Engineer: The target is a GrpB family protein from Halioglobus, possibly just one domain of it: MQLYQSSDFTDAADVAQQRIAVLLPDAVVEEIGATSIPGALTKGDVDIFVGVSEASFELSVNVLCSNGFAPKVDTLQTDELRMLESDDKNMDLACQVVVLGSRYDFFREFRDRLIADPSLVEAYNEVKLGHIHLPHKDYRDAKAEFIERVLYSS

The starting design is an 89-residue minibinder: SDEDERVYERALKNPRLGRAIARVFAQAKREGWKFPRLLAELRRALQREGMSEADIRRVERFLAPVHADNREVMANHLGDRSTPEQRRQ

Where does it sit?

Analyst: Every structure and outcome here is computed, and none is measured. The binder lays helix 4 and the following loop across the target. Binder V73, M74 and L78 meet a hydrophobic patch around target F106, F107 and I147, while H77 rests on the target's strands. Binder D80 lies by target K43 and K128, and R81 reaches the acidic D45, D47 and D92.

Engineer: The first step is R30Q/R87I, in helices 2 and 5. What happens?

Analyst: It is expected to be a weaker binder, so the starting design stays the current lead. Binder R30 has a backbone hydrogen bond with target S154, and R87 lies against target D74 and bonds to its backbone. Isoleucine cannot make that side-chain bond, but the variant has no reliable pose, and neither edit can be singled out.

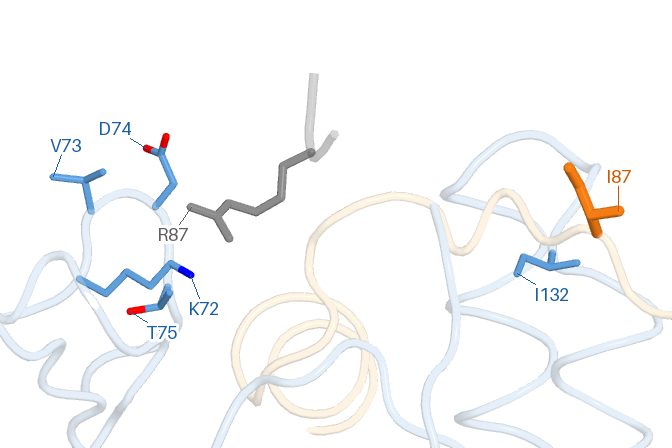
R87I overlaid on the earlier pose near target K72, D74 and T75, with the old side chain gray, the new one orange and target residues blue. Here and below, any dashes link polar atoms that lie close in one sampled model; the discussion ignores those that don't recur across predictions.

Engineer: What about N70L/A75G, both in helix 4?

Analyst: The pair gives a predicted gain and becomes the current lead. Binder N70 only grazes target R103 and Y104, whereas leucine settles against both, plausibly suiting the arginine's nonpolar stem and the tyrosine ring. Glycine gives up alanine's packing on target R140. The edits arrive together, so neither earns the credit alone.

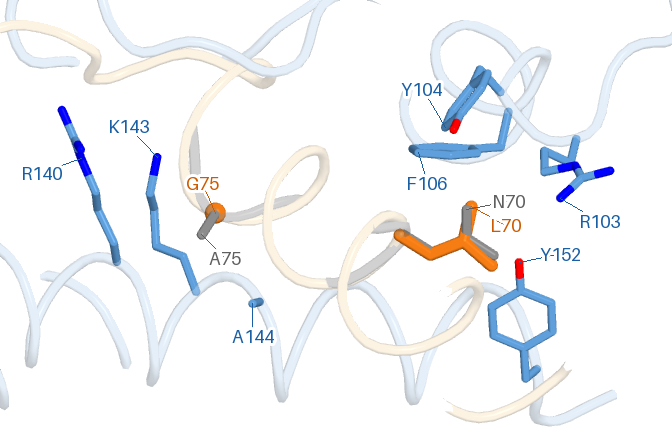
N70L/A75G with target R103, Y104, R140 and K143.

Engineer: And E72R/L78H, in helix 4 and the loop after it?

Analyst: That brings a large predicted loss, with no dependable pose. In the current lead, binder E72 hardly reaches the target, while L78 nestles against target F107, F110 and I147. A polar histidine may suit that greasy spot poorly, though the charge reversal at 72 could also contribute.

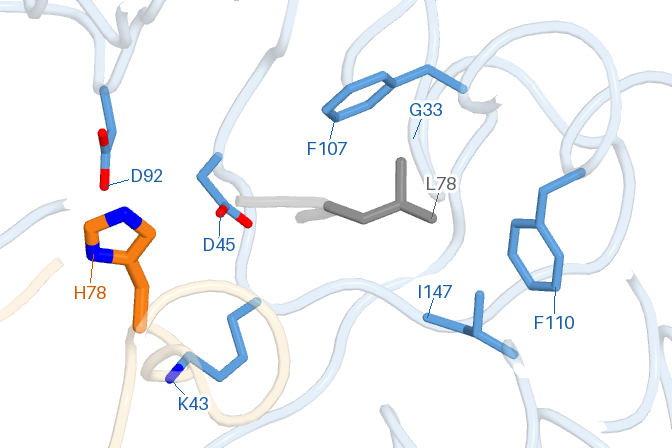
L78H overlaid on the earlier pose, among target F107, F110 and I147.

Engineer: How does K29E in helix 2 fare?

Analyst: It is expected to be a weaker binder. The lysine lies against target Y152, near the end of the target chain. Glutamate is shorter and oppositely charged and may fit there less well, but the variant's placement is too uncertain to tell.

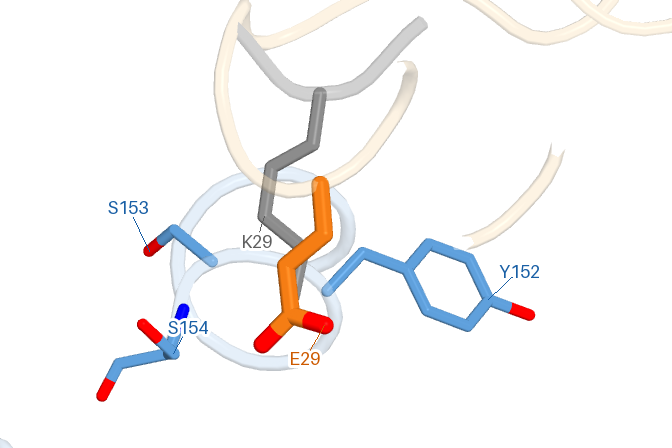
K29E beside target Y152, S153 and S154.

Engineer: What does P65N do in helix 4?

Analyst: The predicted gain is large, and this becomes the current lead. Neither residue keeps a steady contact with the target, and binder R71 even loses its packing on target E148, so the contacts don't explain it. Replacing proline restores a backbone NH and might help the helix form, though that is only an inference.

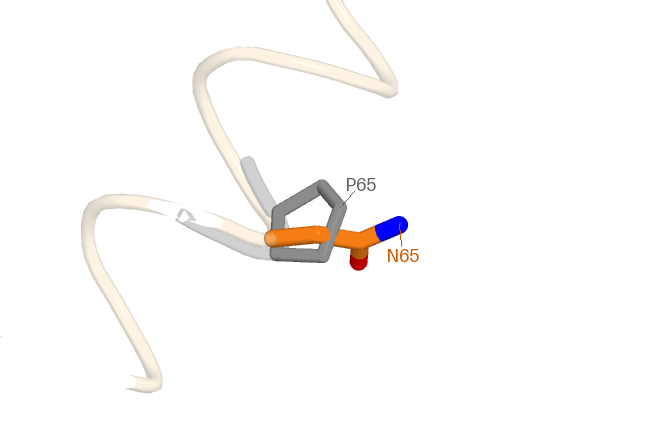
P65N, with no target residue near enough to draw.

Engineer: Next is Q86E, in helix 5.

Analyst: This is expected to be a stronger binder and takes over as the current lead, carrying N70L/A75G and P65N with it. The glutamine has no lasting target contact there. Glutamate forms a salt bridge with target K43 and leans on H136, so adding a negative charge beside the lysine is a likely reason.

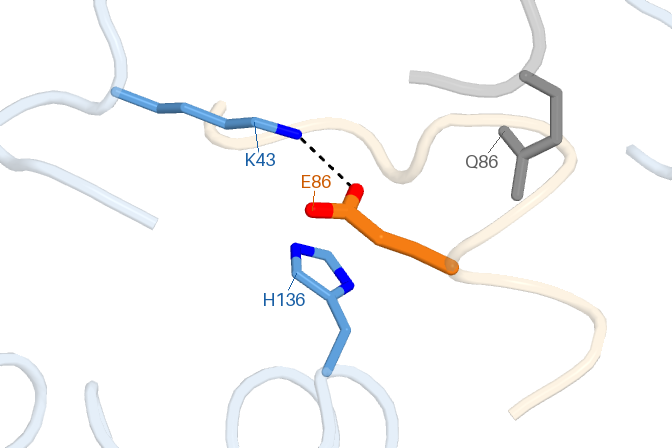
Q86E near target K43 and H136, with the old binder overlaid on the new pose.

Engineer: What comes of L78G in the loop?

Analyst: A predicted loss. Leucine packs against target F106, F107 and I147, and glycine, with no side chain, only brushes its surroundings. Binder H77 also loses contact with target L81 and M83. The leucine probably both fills hydrophobic space and steadies the loop.

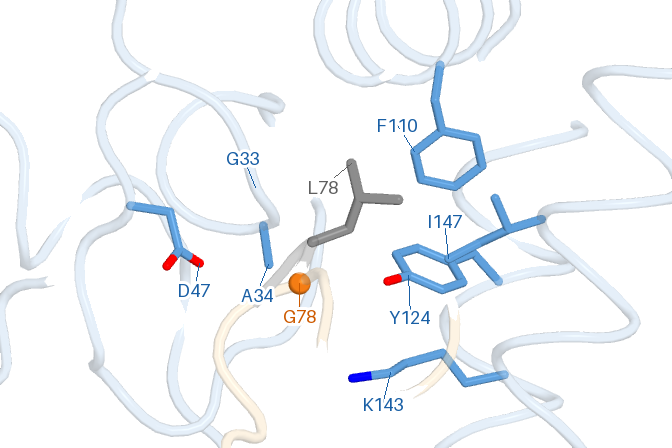
L78G amid target G33, A34, F110 and I147.

Engineer: Does F62Y in helix 4 change anything?

Analyst: Predicted binding is about the same, so the current lead keeps F62. Phenylalanine just skims target R103, and tyrosine's hydroxyl adds a hydrogen bond to it. Binder W33 meanwhile loses its backbone bond with target R149. An extra bond need not bring a net benefit.

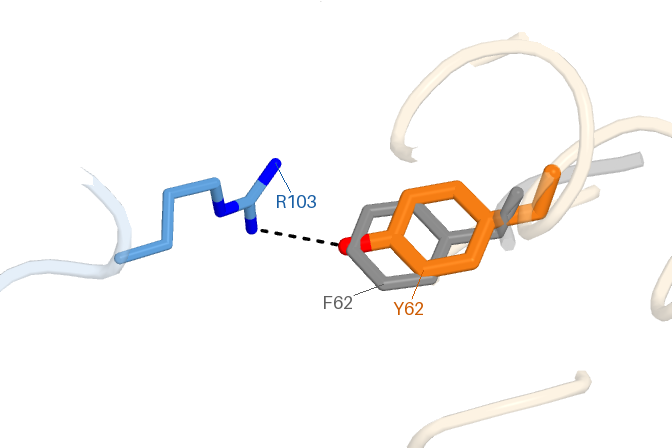
F62Y next to target R103.

Engineer: And F62Q at the same position?

Analyst: Glutamine is expected to make a weaker binder. Even the faint contact with target R103 goes, as does binder R81's salt bridge to target E85. Since tyrosine is tolerated, the ring may matter, perhaps by supporting the binder's own fold.

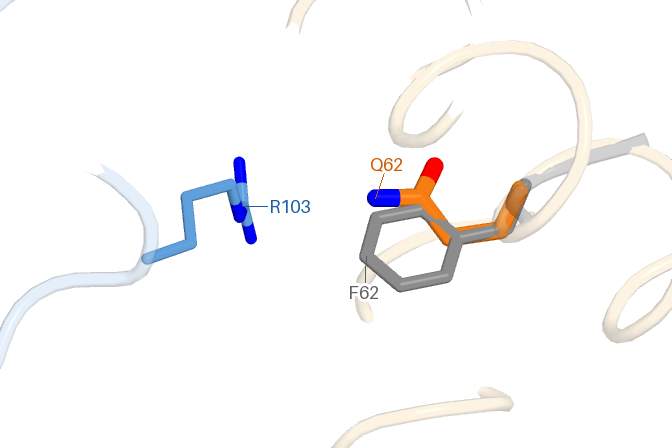
F62Q and target R103.

Engineer: What about G75D, back in helix 4?

Analyst: The result is a predicted loss. Aspartate keeps glycine's backbone bond to target K143 and adds a salt bridge with R140. However, binder N76 loses its packing on that arginine, and V73 comes away from target L81. The added side chain may displace its neighbours at a cost the new charge pair cannot repay.

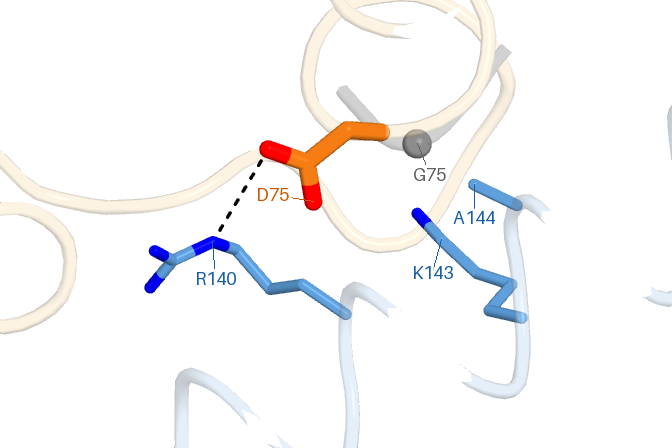
G75D with target R140, K143 and A144.

Engineer: How does D69R, in the same helix, compare with the current lead?

Analyst: It is expected to bind more weakly. Both side chains rest on target L76, so the local contact explains little. Farther off, binder G32 and W33 lose their backbone bonds with target R149, and K34 ends up near that like charge, suggesting a less favorable seating.

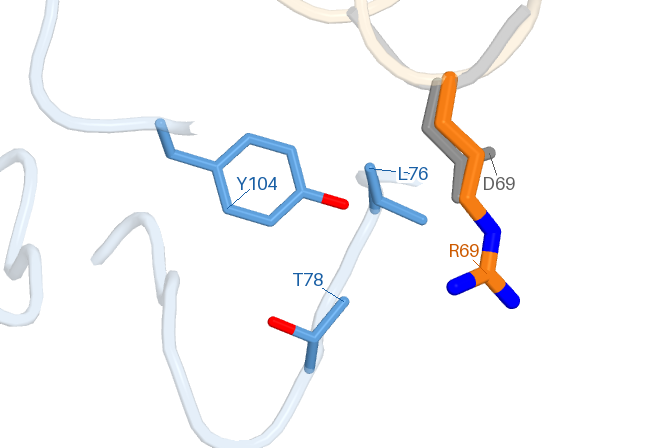
D69R near target L76, T78 and Y104.

Engineer: The next step is G79Y, in the loop.

Analyst: That is a predicted loss. Glycine makes backbone hydrogen bonds with target D47 and K143. Tyrosine reaches target G33, A34, F110, Y124 and I147, but the D47 bond disappears, and binder H77 loses its side-chain bond to target Q96. Fitting the ring in seems to disturb the loop.

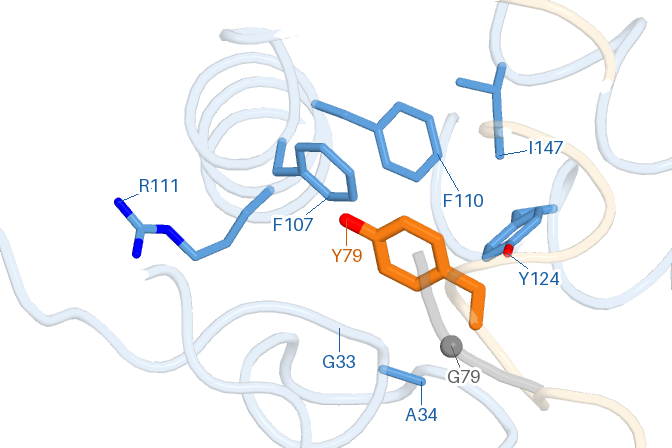
G79Y among target G33, A34, F110, Y124 and I147.

Engineer: And L78W/D80R together in that loop?

Analyst: The variant is expected to be a weaker binder. Tryptophan keeps contact with target F107 but trades F106 and I147 for G33, D47 and F110. Binder D80 has salt bridges with target K128 and K143 and a hydrogen bond to Y139. Arginine gives these up, bonds to target H136 instead, and puts a positive charge beside K43. Either bulk or charge could be responsible.

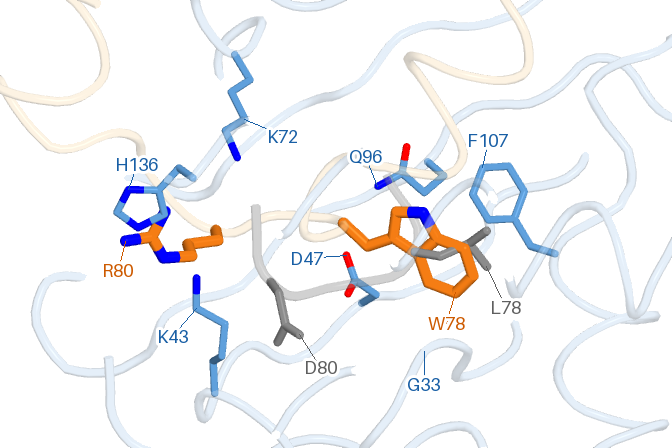
L78W/D80R with target G33, K43, D47, F107 and H136, the old binder overlaid on the new pose.

Engineer: What does R81F, one residue along, do?

Analyst: Here the prediction is a loss. Arginine forms salt bridges with target D45, D47, E85 and D92 and bonds to the backbone of V46 and D92. Phenylalanine abandons all of that and lies against target Y139. This acidic pocket appears to need a long, positive hydrogen-bond donor.

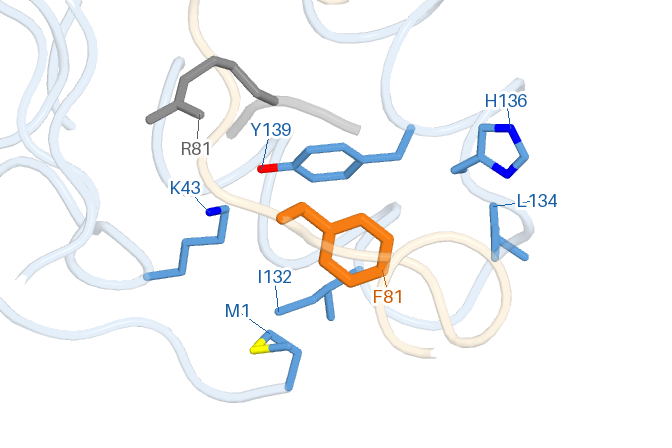
R81F near target K43, H136 and Y139, with the old binder overlaid on the new pose.

Engineer: What about F62W in helix 4?

Analyst: Expected binding is essentially unchanged, and F62 stays. Like phenylalanine, tryptophan only grazes target R103. With tyrosine also neutral and glutamine a predicted loss, the position seems to prefer an aromatic ring without caring much which.

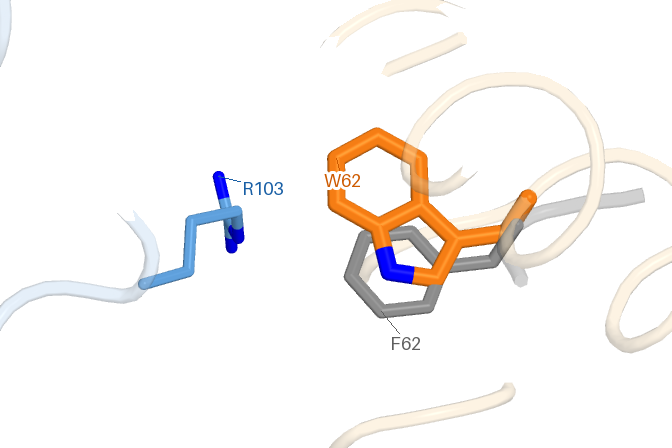
F62W beside target R103.

Engineer: How does V73Y, further along that helix, turn out?

Analyst: It is expected to be a much weaker binder. Valine fits against target L81, Y104, F106 and F107. Tyrosine gains target L76 and a hydrogen bond to Q96 but leaves Y104 and F106, while binder G32 and W33 lose their bonds with target R149. The ring is probably too big for the valine's niche and shifts the binder.

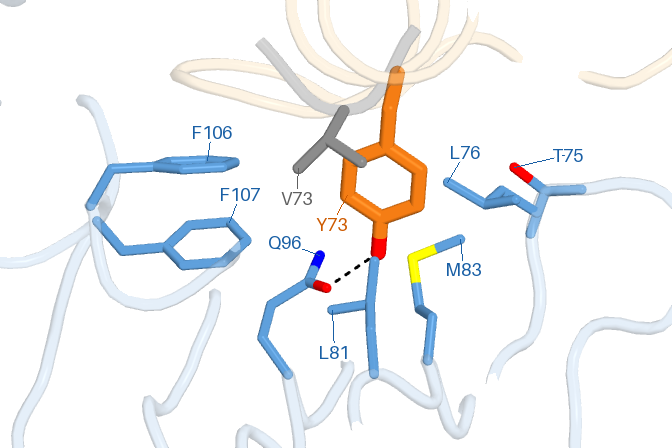
V73Y with target L76, L81, Q96, F106 and F107.

Engineer: And H77F, at the start of the loop?

Analyst: A predicted loss follows. Phenylalanine keeps histidine's packing on target L81, M83, Q96 and F107, along with the backbone bond to Q96, and adds T75 and L76. It cannot make the side-chain hydrogen bond to Q96, which suggests that bond is worth more than extra nonpolar contact.

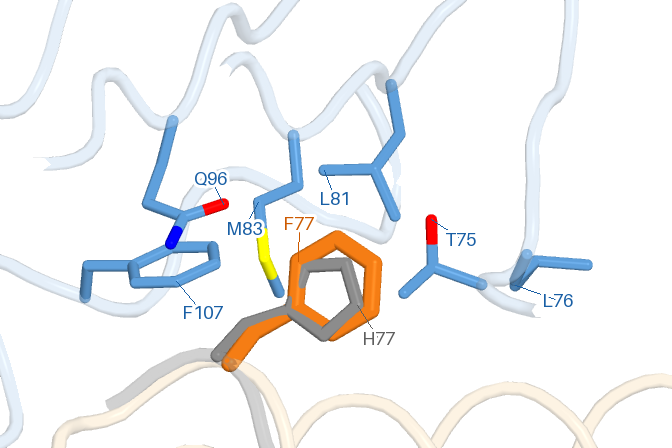
H77F against target T75, L76, L81, M83, Q96 and F107.

Engineer: What happens with H77G?

Analyst: This too is expected to be a weaker binder. Only the backbone bond to target Q96 survives at that position, and binder R81 loses its packing on target D47 and M83. Taken with phenylalanine, it suggests that histidine serves by both filling the space and hydrogen bonding.

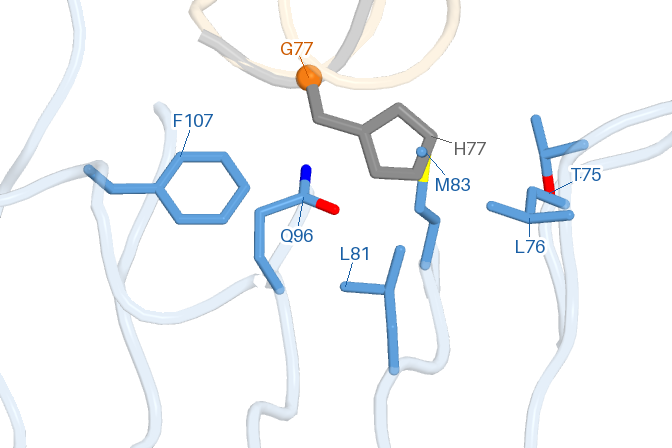
H77G with target L81, M83, Q96 and F107.

Engineer: Which design comes out best overall?

Analyst: The one carrying P65N/N70L/A75G/Q86E, which is expected to be a much stronger binder than the start and has a confidently predicted interface: SDEDERVYERALKNPRLGRAIARVFAQAKREGWKFPRLLAELRRALQREGMSEADIRRVERFLANVHADLREVMGNHLGDRSTPEERRQ

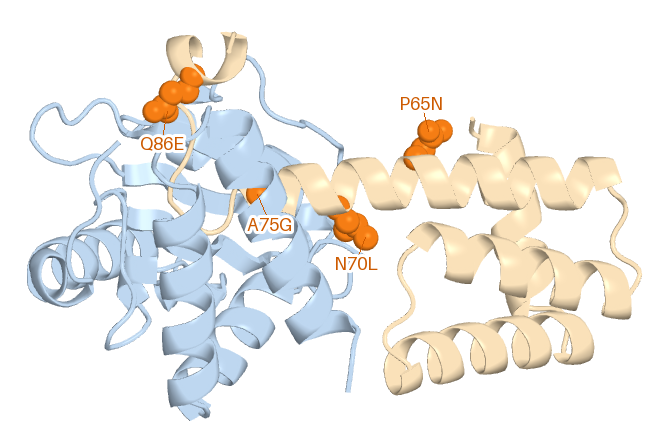
The whole final complex, with the target pale blue, the binder pale orange and the side chains that differ from the start as orange spheres.

Engineer: So what does this target want from a binder?

Analyst: The predictions favor modestly sized hydrophobic side chains on the patch around target F106, F107 and I147: valine at binder position 73 and leucine at 78, alongside M74, which no step varies. They favor histidine at 77 for target Q96 and arginine at 81 for the acidic pocket. Acidic residues at 80 and 86 complement the target's lysines, though D80 is only changed as part of a pair.

Around that core, they favor glycine at 79, an aromatic ring at 62, asparagine over proline at 65, and L70 together with G75. They disfavor tyrosine at 73 or 79, aspartate at 75, stripping the side chain from 77 or 78, and reversing the charge at 29 or 69. New contacts tend not to pay when they displace the packing and hydrogen bonds that helix 4 and its loop already make.